The target is a protein from an unclassified Roseburia that contains the N-terminal domain of a PadR transcription regulator.

Target sequence: MSNQDTFKKGSVELLVLALLQESNLYGYQISQLVKERSGNILTIPEGSMYPTLYRLEDKGYISGEKRKIGKRLTRVYYHLEPAGKDYLKELLDSFYTVNKAIERVLNYDAAEQCKNAEGDSNE

Starting nanobody (VHH): QVQLQESGGGLVQAGGSLRLSCTTSGLTSSIKAYSWFRQAPGEEREFVGAITTIAGYTDYADSVKGRFTISRDNAKNTFYLQMNSLKTEDTAVYYCAAGRGILIGRESYYDYWGQGTQVTVSS

Structure prediction before any mutation:
């Protein structure tokens, strides 16, 4: 199991919505930006990207608009809806909450806890 | 490359309110988070709160939640700390900070710092 396999639906939604807050994008552009900005560490195939975009659109968080590109090419450009911005805030809150919890575990200072126990006797 | 200047500090009675301002200048397009920290005499600098450029997400230290509010005015290149229901333990030098990364709760996440403004809360 790779680290990319543990990159879960909520994280993909966070990245998609954050990118759409910057500009209107079609699915391939979103995949490329995630890949490029992550230094090629995160790869979201279009087959995984489309289900995510569909769910977000179905929930009203984003909206797609078909645009003709050239003579025969049509692309769906997505934009962020107000409800999607609210959901993005929820995803950011979850991200920071988990990060703070992980930091507390990893940054635990046994020497500081000993000082507090001696001075406070409340553990 | 980013400069920060605090203003609005001063003396206020316990229970009162004060609004701090931080004016930003320079190449602010790279900034992902703006924050306030404070330092009381003989103590380490501590996180007060932050606001992100993505979605305007805010977070606060437990000691100030419900009393302090961070806001940002992009048109004026300024962000604020509204401090209500002030207590004597809020007495400190308050610093504004800006970071190019999205992480928010620690001093080390911030690249640019102001000079500090004194807030003194009298009983």
């Amino acid at each position: 199991m790779s680290n990319q396999d543990t990159f879960k639906k909520g994280s993909v939604e966070l990245l998609v919505l954050a990118l759409l807050q910057e500009s209107n994008l079609y699915g391939y552009q979103i995949s490329q930006l995630v890949k490029e900005r992550s230094g090629n560490i995160l790869t979201i195939p279009e087959g995984s990207m489309y289900p995510t975009l569909y769910r977000l659109e179905d929930k009203g968080y984003i909206s797609g608009e078909k645009r003709k590109i050239g003579k025969r090419l049509t692309r769906v450009y997505y934009h962020l809806e107000p409800a999607g911005k609210d959901y993005l805030k929820e995803l950011l809150d979850s991200f920071y909450t988990v990060n703070k919890a992980i930091e507390r575990v990893l940054n635990y200072d046994a020497a500081e806890q000993c000082k507090n126990a001696e001075g406070d006797s409340n553990e | 490359q980013v400069q920060l200047q605090e203003s609005g500090g001063g003396l206020v009675q316990a229970g009162g309110s004060l609004r701090l301002s931080c004016t930003t200048s320079g190449l602010t397009s790279s900034i992902k988070a703006y924050s306030w920290f404070r330092q009381a005499p003989g103590e380490e600098r501590e996180f007060v709160g932050a606001i992100t450029t993505i979605a305007g997400y805010t977070d606060y230290a437990d000691s100030v939640k419900g009393r302090f509010t961070i806001s940002r005015d992009n048109a004026k290149n300024t962000f604020y700390l509204q401090m209500n229901s002030l207590k004597t333990e809020d007495t400190a030098v308050y610093y504004c900070a800006a970071g190019r990364g999205i992480l928010i709760g620690r001093e080390s996440y911030y690249d640019y710092w102001g000079q500090g403004t004194q807030v003194t809360v009298s009983s």

Numbering is sequential along each chain, without an antibody scheme. The target site is helical, with hydrophobic and aromatic residues (Ala18, Leu88, Leu92, Phe95, Tyr96) among polar and charged ones (Gln21, Glu22, Lys85, Lys89, Asp93, Lys100, Glu103). The nanobody meets it through CDR2 and CDR3.

All structures and effects on binding described here come from prediction, not from experiment. Each mutant makes substitutions in the current lead, initially the starting nanobody.

## Mutant 1: Thr52Asn, Thr53Ser

In CDR2, Thr52 rests against target Tyr96, and Thr53 grazes target Gln21. Predicted affinity decreases sharply. The mutant cannot be placed reliably on the target. Both substitutions remove a methyl group, which may cost packing, but their effects cannot be separated.

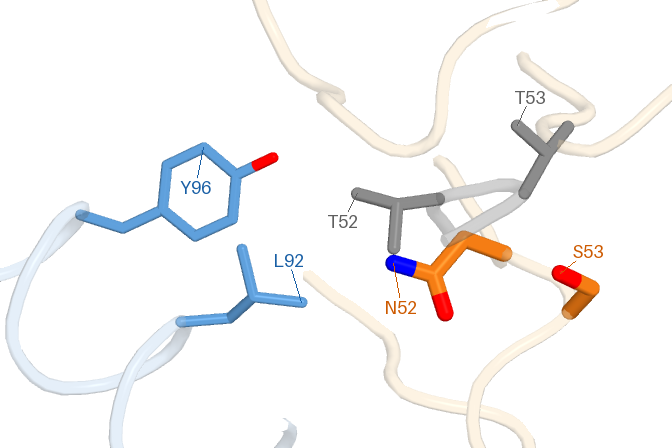
Thr52Asn and Thr53Ser near target Leu92 and Tyr96, with old side chains gray, new ones orange and target residues blue. Each close-up shows one of several predicted models, with close polar atoms joined by dashes; some don't hold up in repeat predictions, and the text doesn't count them.

## Mutant 2: Thr52Leu, Leu103Phe

Thr52 touches target Tyr96, while Leu103 in CDR3 lies against target Phe95. The prediction is about unchanged, and the lead stays. Both new residues keep the same partners, suggesting room for larger hydrophobic groups without a clear benefit.

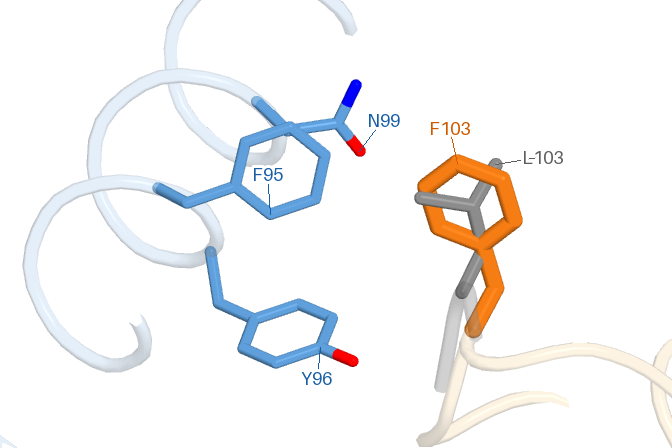
Leu103Phe beside target Phe95, Tyr96 and Asn99.

## Mutant 3: Gly56Asp

Gly56 in CDR2 only brushes target Lys89. The mutant ranks better and becomes the current lead. Asp56 forms a salt bridge with target Lys85, so the predicted gain probably comes from adding a complementary charge where there was no side chain.

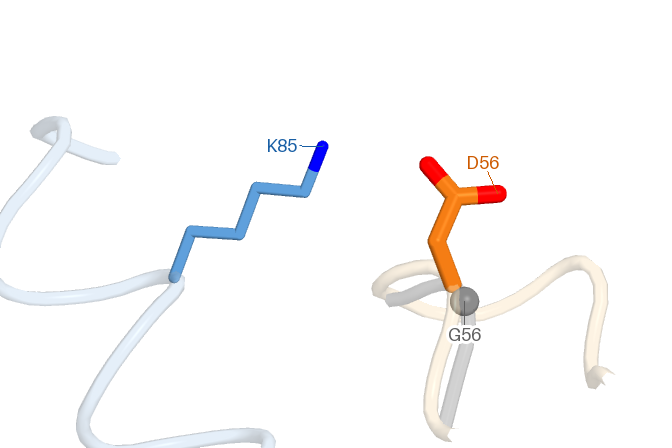
Gly56Asp with target Lys85.

## Mutant 4: Thr52Val, Ala55Met, Ile102Pro, Leu103Gln

Thr52 contacts target Tyr96, and Ala55 touches target Lys85 and Leu88 while its backbone hydrogen-bonds to Gln21. Ile102 and Leu103 meet target Phe95, with Ile102 also making a backbone hydrogen bond to Tyr96. The mutant ranks about level and is not kept.

Met55 spreads across target Gln21, Lys85, Leu88, Lys89 and Leu92, and Val52 and Pro102 retain the Tyr96 interactions. However, the binder loses its Phe95 packing, the Asp56 salt bridge and Ile54's contact with target Leu88. These changes may cancel out.

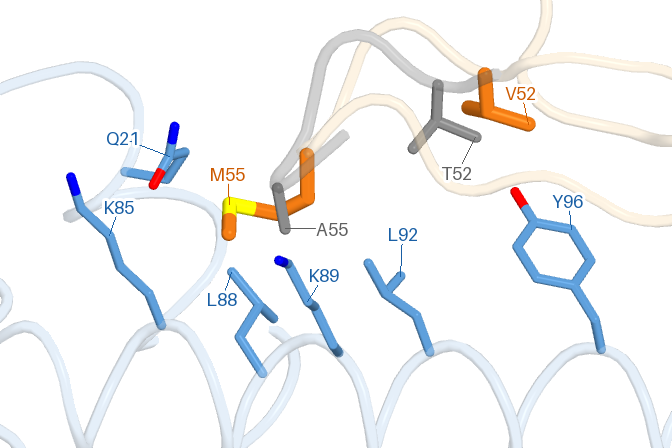
Ala55Met and Thr52Val with target Gln21, Lys85, Leu88, Lys89, Leu92 and Tyr96.

## Mutant 5: Tyr57Leu, Ile104Met

Tyr57 in CDR2 covers target Leu92, Asp93 and Tyr96 and hydrogen-bonds to Asp93. Ile104 in CDR3 also leans on Tyr96. The result is a large predicted loss, with no dependable binding geometry. Leucine lacks both the ring and the hydrogen-bond donor, a plausible cause, though Met104 may contribute.

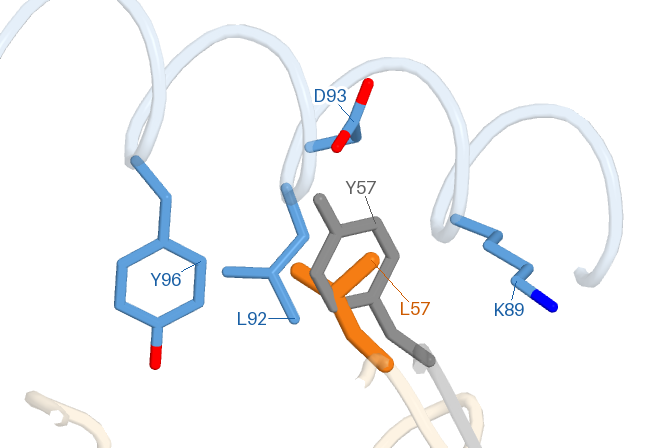
Tyr57Leu with target Lys89, Leu92, Asp93 and Tyr96.

## Mutant 6: Thr52Leu, Ile104Arg

Both original residues sit against target Tyr96. This mutant comes out far behind in the prediction, and its placement is uncertain. Since Leu52 is tolerated in mutant 2, suspicion falls on Arg104, which would bring positive charge near target Lys100.

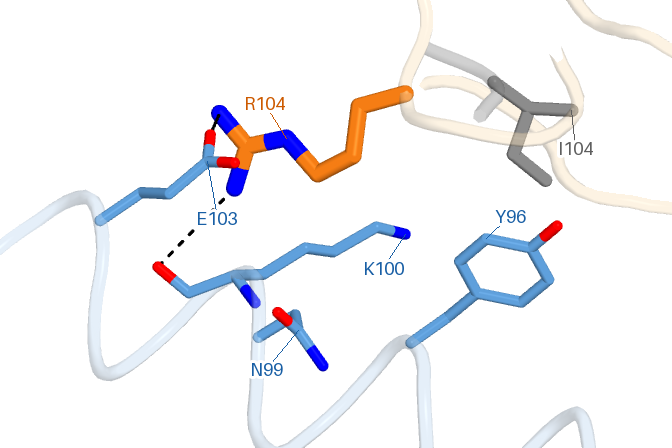
Ile104Arg with target Tyr96, Asn99, Lys100 and Glu103.

## Mutant 7: Ile102Val, Tyr109Phe

In CDR3, Ile102 touches target Phe95 and makes a backbone hydrogen bond to Tyr96, while Tyr109 hydrogen-bonds to target Glu103. Predicted affinity decreases. The shorter Val102 keeps the backbone bond but loses the packing, and Phe109, lacking a hydroxyl, has no stable contact. Either loss could be responsible.

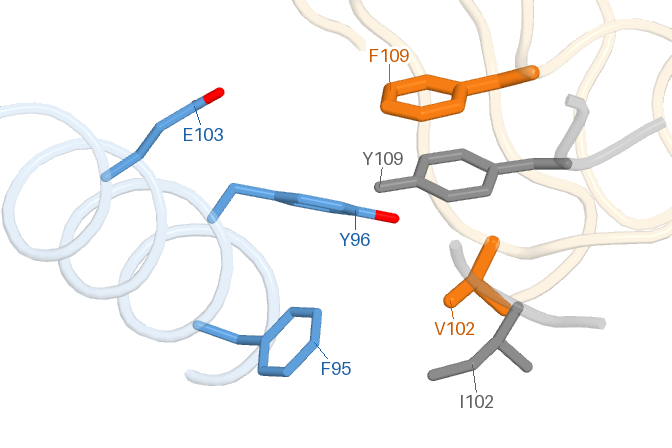
Ile102Val and Tyr109Phe with target Phe95, Tyr96 and Glu103.

## Mutant 8: Asp56Asn, Leu103Asp

Asp56 pairs with target Lys85, and Leu103 contacts target Phe95. The mutant is expected to be a much weaker binder, and no convincing complex emerges. Neutralizing the salt bridge may hurt, as may placing a carboxylate near target Phe95 and Glu103.

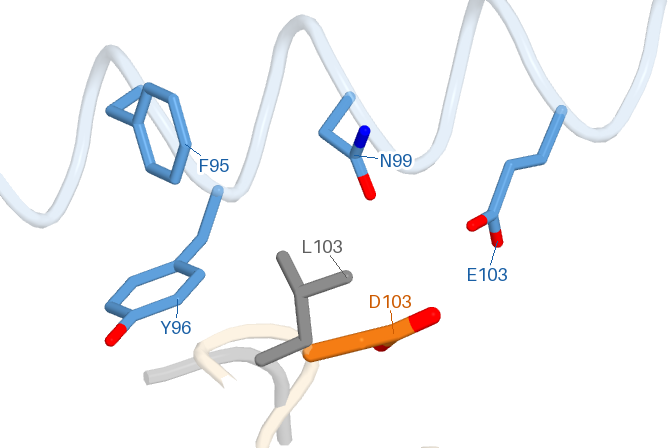
Leu103Asp overlaid on the lead's pose, with target Phe95, Tyr96, Asn99 and Glu103.

## Mutant 9: Ala55Ile, Asp59Asn, Leu103Ile, Ile104Val

Ala55 meets target Gln21, Lys85 and Leu88, and Asp59 in CDR2 forms a salt bridge with target Lys100. Leu103 and Ile104 touch target Phe95 and Tyr96, respectively. The combination ranks far worse.

Ile103 and Val104 keep their partners, while Asn59 trades the salt bridge for contact with target Tyr96. Ile55 packs more widely but loses the backbone bond to target Gln21. Binder Thr52 and Ile54 also lose their packing, hinting that CDR2 is displaced.

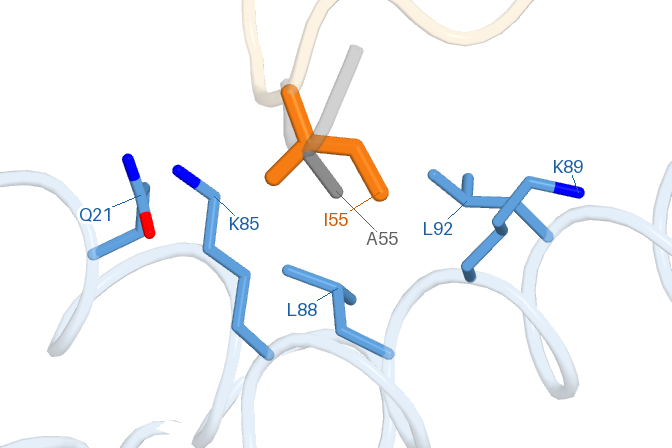
Ala55Ile with target Gln21, Lys85, Leu88, Lys89 and Leu92.

## Mutant 10: Ile104Tyr

Ile104 lies against target Tyr96. Replacing it brings a large predicted loss. The bigger ring may fit poorly in this version of the loop, but there are no trustworthy contacts to explain the result.

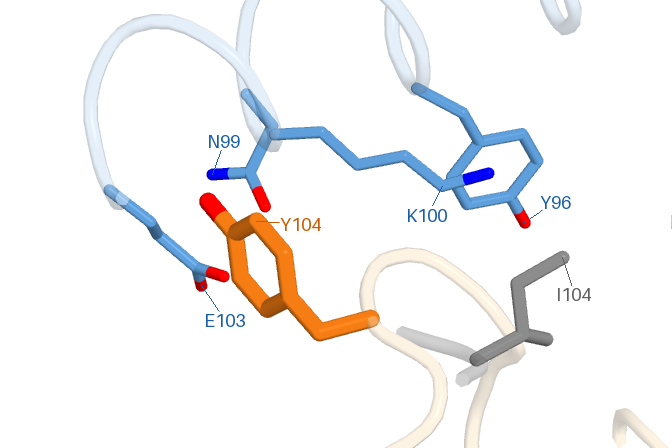
Ile104Tyr overlaid on the lead's pose, with target Tyr96, Asn99, Lys100 and Glu103.

## Mutant 11: Ile104Tyr, Gly105Asp

Ile104 contacts target Tyr96, while its neighbour Gly105 has no consistent partner. Predicted affinity increases, and both substitutions join Asp56 in the current lead.

Tyr104 rests on target Tyr96 and hydrogen-bonds to Lys100, with which Asp105 forms a salt bridge. Binder Thr52 loses its packing and Tyr109 its hydrogen bond. Only Asp105 distinguishes this from mutant 10, so it accounts for the reversal, perhaps by holding the lysine where the tyrosine can reach it. Asp105 without Tyr104 is untested.

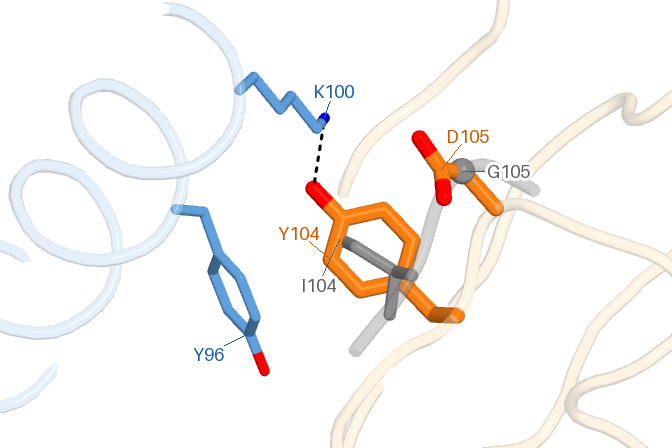
Ile104Tyr and Gly105Asp with target Tyr96 and Lys100.

## Mutant 12: Ile54Gln, Tyr57Phe

Ile54 in CDR2 nestles against target Leu88 and Leu92. Tyr57 spans target Leu92, Asp93 and Tyr96, hydrogen-bonding to Asp93. The mutant ranks far worse and lacks a reliable pose. Likely costs are a polar amide on the leucine patch and the missing tyrosine hydroxyl.

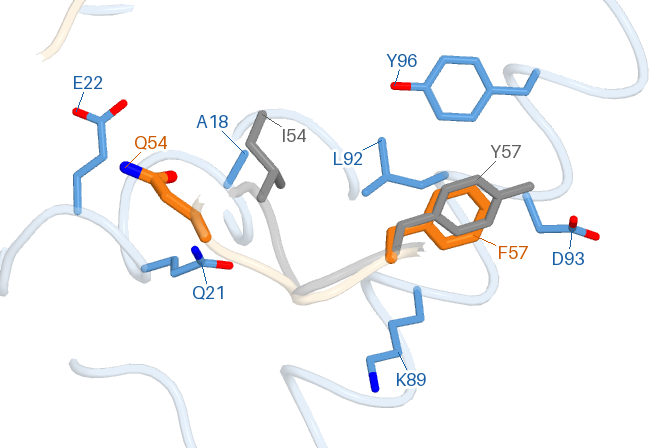
Ile54Gln and Tyr57Phe overlaid on the lead's pose, with target residues including Ala18, Leu92, Asp93 and Tyr96.

## Mutant 13: Thr53Ala, Ile54Leu, Ala55Asp, Tyr104Phe

In this lead, Thr53 and Ala55 make backbone hydrogen bonds to target Gln21. Ala55 and Ile54 touch target Leu88, Ile54 also reaches Leu92, and Tyr104 engages target Tyr96 and Lys100. Predicted affinity decreases steeply, leaving the complex unresolved. A charge beside the leucines and loss of the Tyr104 hydroxyl are possible causes, but neither is isolated.

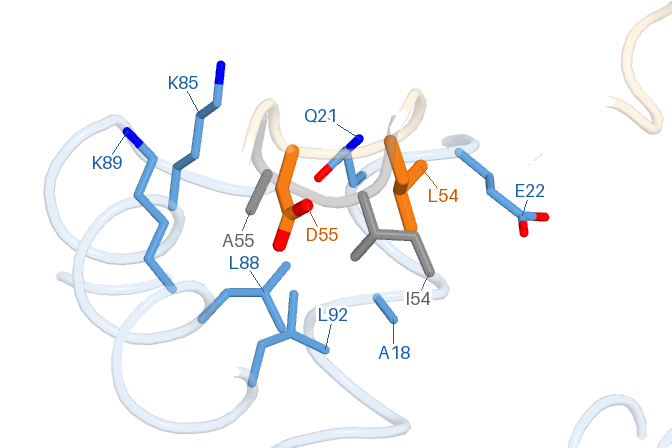
Ala55Asp and Ile54Leu overlaid on the lead's pose, with target residues including Gln21, Glu22, Leu88 and Leu92.

## Mutant 14: Asp56Met

Asp56 makes the salt bridge to target Lys85. The mutant comes out behind in the prediction. Met56 finds no lasting partner, and binder Thr53 and Ile54 lose their contacts, although Leu103 gains packing against target Asn99, Lys100 and Glu103. The charge pair may help seat CDR2.

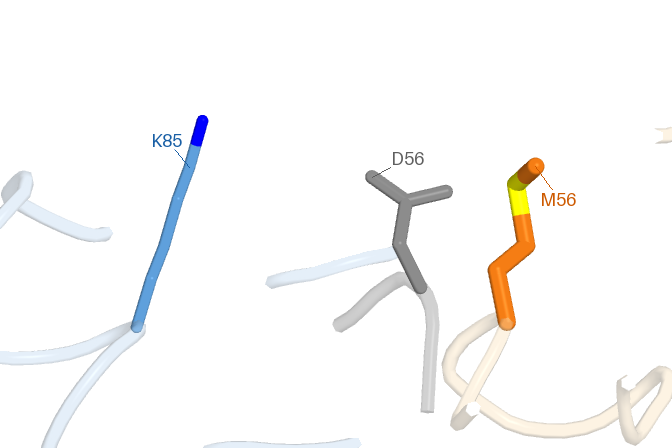
Asp56Met with target Lys85.

## Mutant 15: Ile54Thr

Ile54 sits on target Leu88 and Leu92. This single substitution produces a large predicted loss, with no credible placement. Threonine keeps the branching but is smaller and polar, which suggests that the patch needs hydrophobic bulk.

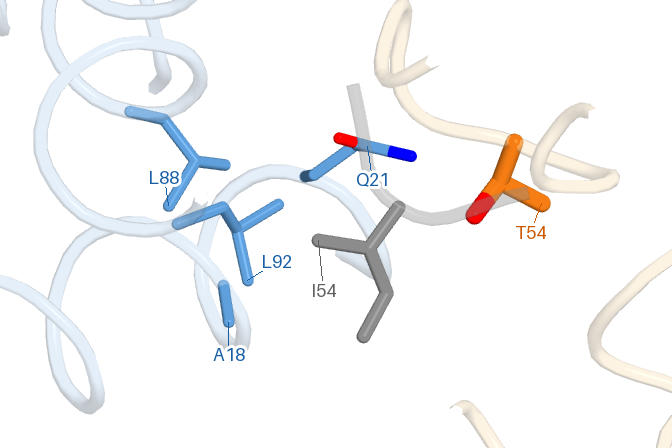
Ile54Thr overlaid on the lead's pose, with target Ala18, Gln21, Leu88 and Leu92.

## Mutant 16: Ile102Tyr

Ile102 provides packing against target Phe95 and a backbone hydrogen bond to Tyr96. The mutant is expected to be a far weaker binder. Tyr102 merely skims target Tyr96, and Thr53 loses its bond to target Gln21, though Leu103 picks up target Asn99 and Glu103. The ring is probably too bulky here.

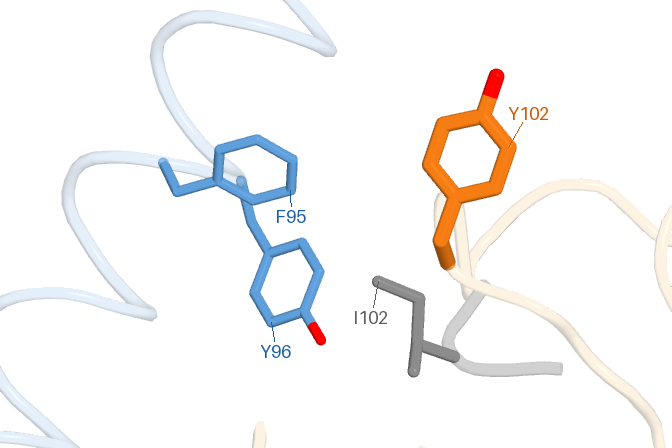
Ile102Tyr with target Phe95 and Tyr96.

## Mutant 17: Thr53Val, Tyr57Trp, Gly101Ser, Leu103Arg

Thr53 makes a backbone hydrogen bond to target Gln21, and Tyr57 engages target Leu92, Asp93 and Tyr96. In CDR3, Gly101 has no regular contact and Leu103 now only grazes target Tyr96. The mutant comes out ahead in the prediction and becomes the current lead.

Trp57 keeps the tyrosine's contacts, including the Asp93 hydrogen bond, and extends to target Lys89. Val53 preserves the backbone bond, Ser101 remains unengaged, and Arg103 just reaches target Glu103. Binder Thr52 regains target Tyr96, while Arg106 loses its salt bridge to target Glu103. The broader ring is a plausible explanation, but no substitution can be credited individually.

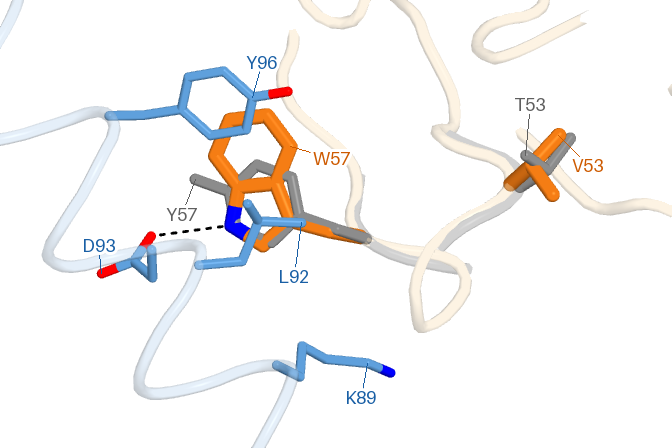
Tyr57Trp and Thr53Val with target Lys89, Leu92, Asp93 and Tyr96.

## The resulting design

The best design overall is mutant 17: QVQLQESGGGLVQAGGSLRLSCTTSGLTSSIKAYSWFRQAPGEEREFVGAITVIADWTDYADSVKGRFTISRDNAKNTFYLQMNSLKTEDTAVYYCAAGRSIRYDRESYYDYWGQGTQVTVSS

It carries Thr53Val, Gly56Asp, Tyr57Trp, Gly101Ser, Leu103Arg, Ile104Tyr and Gly105Asp. It ranks far better than the start, and its interface is predicted with moderate confidence.

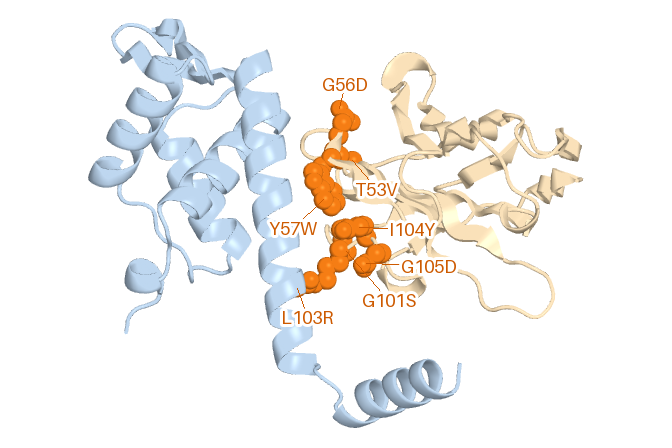
The whole final complex, with the target pale blue, the binder pale orange and side chains that differ from the start as orange spheres.

## What this target wants

The predictions favor hydrophobic packing along the target helix, flanked by acidic residues that pair with its lysines. In CDR2, that means Ile54 against target Ala18, Leu88 and Leu92, and an aromatic hydrogen-bond donor at position 57 over target Leu92, Asp93 and Tyr96. Binder positions 53 and 55 hold target Gln21 through backbone bonds, and Asp56 pairs with target Lys85.

In CDR3, they favor isoleucine at 102 against target Phe95 and Tyr96, and Tyr104 together with Asp105 around target Lys100. Binder positions 52 and 103 appear more permissive, and the starting polar contacts of Asp59, Arg106 and Tyr109 are absent from the final interface.

Single substitutions argue against a small polar residue at binder position 54, losing the acid at 56, a bulky ring at 102, and Tyr104 without Asp105. Combined substitutions argue less firmly against removing the donor at 57, placing aspartate at 55 or 103, and placing arginine at 104.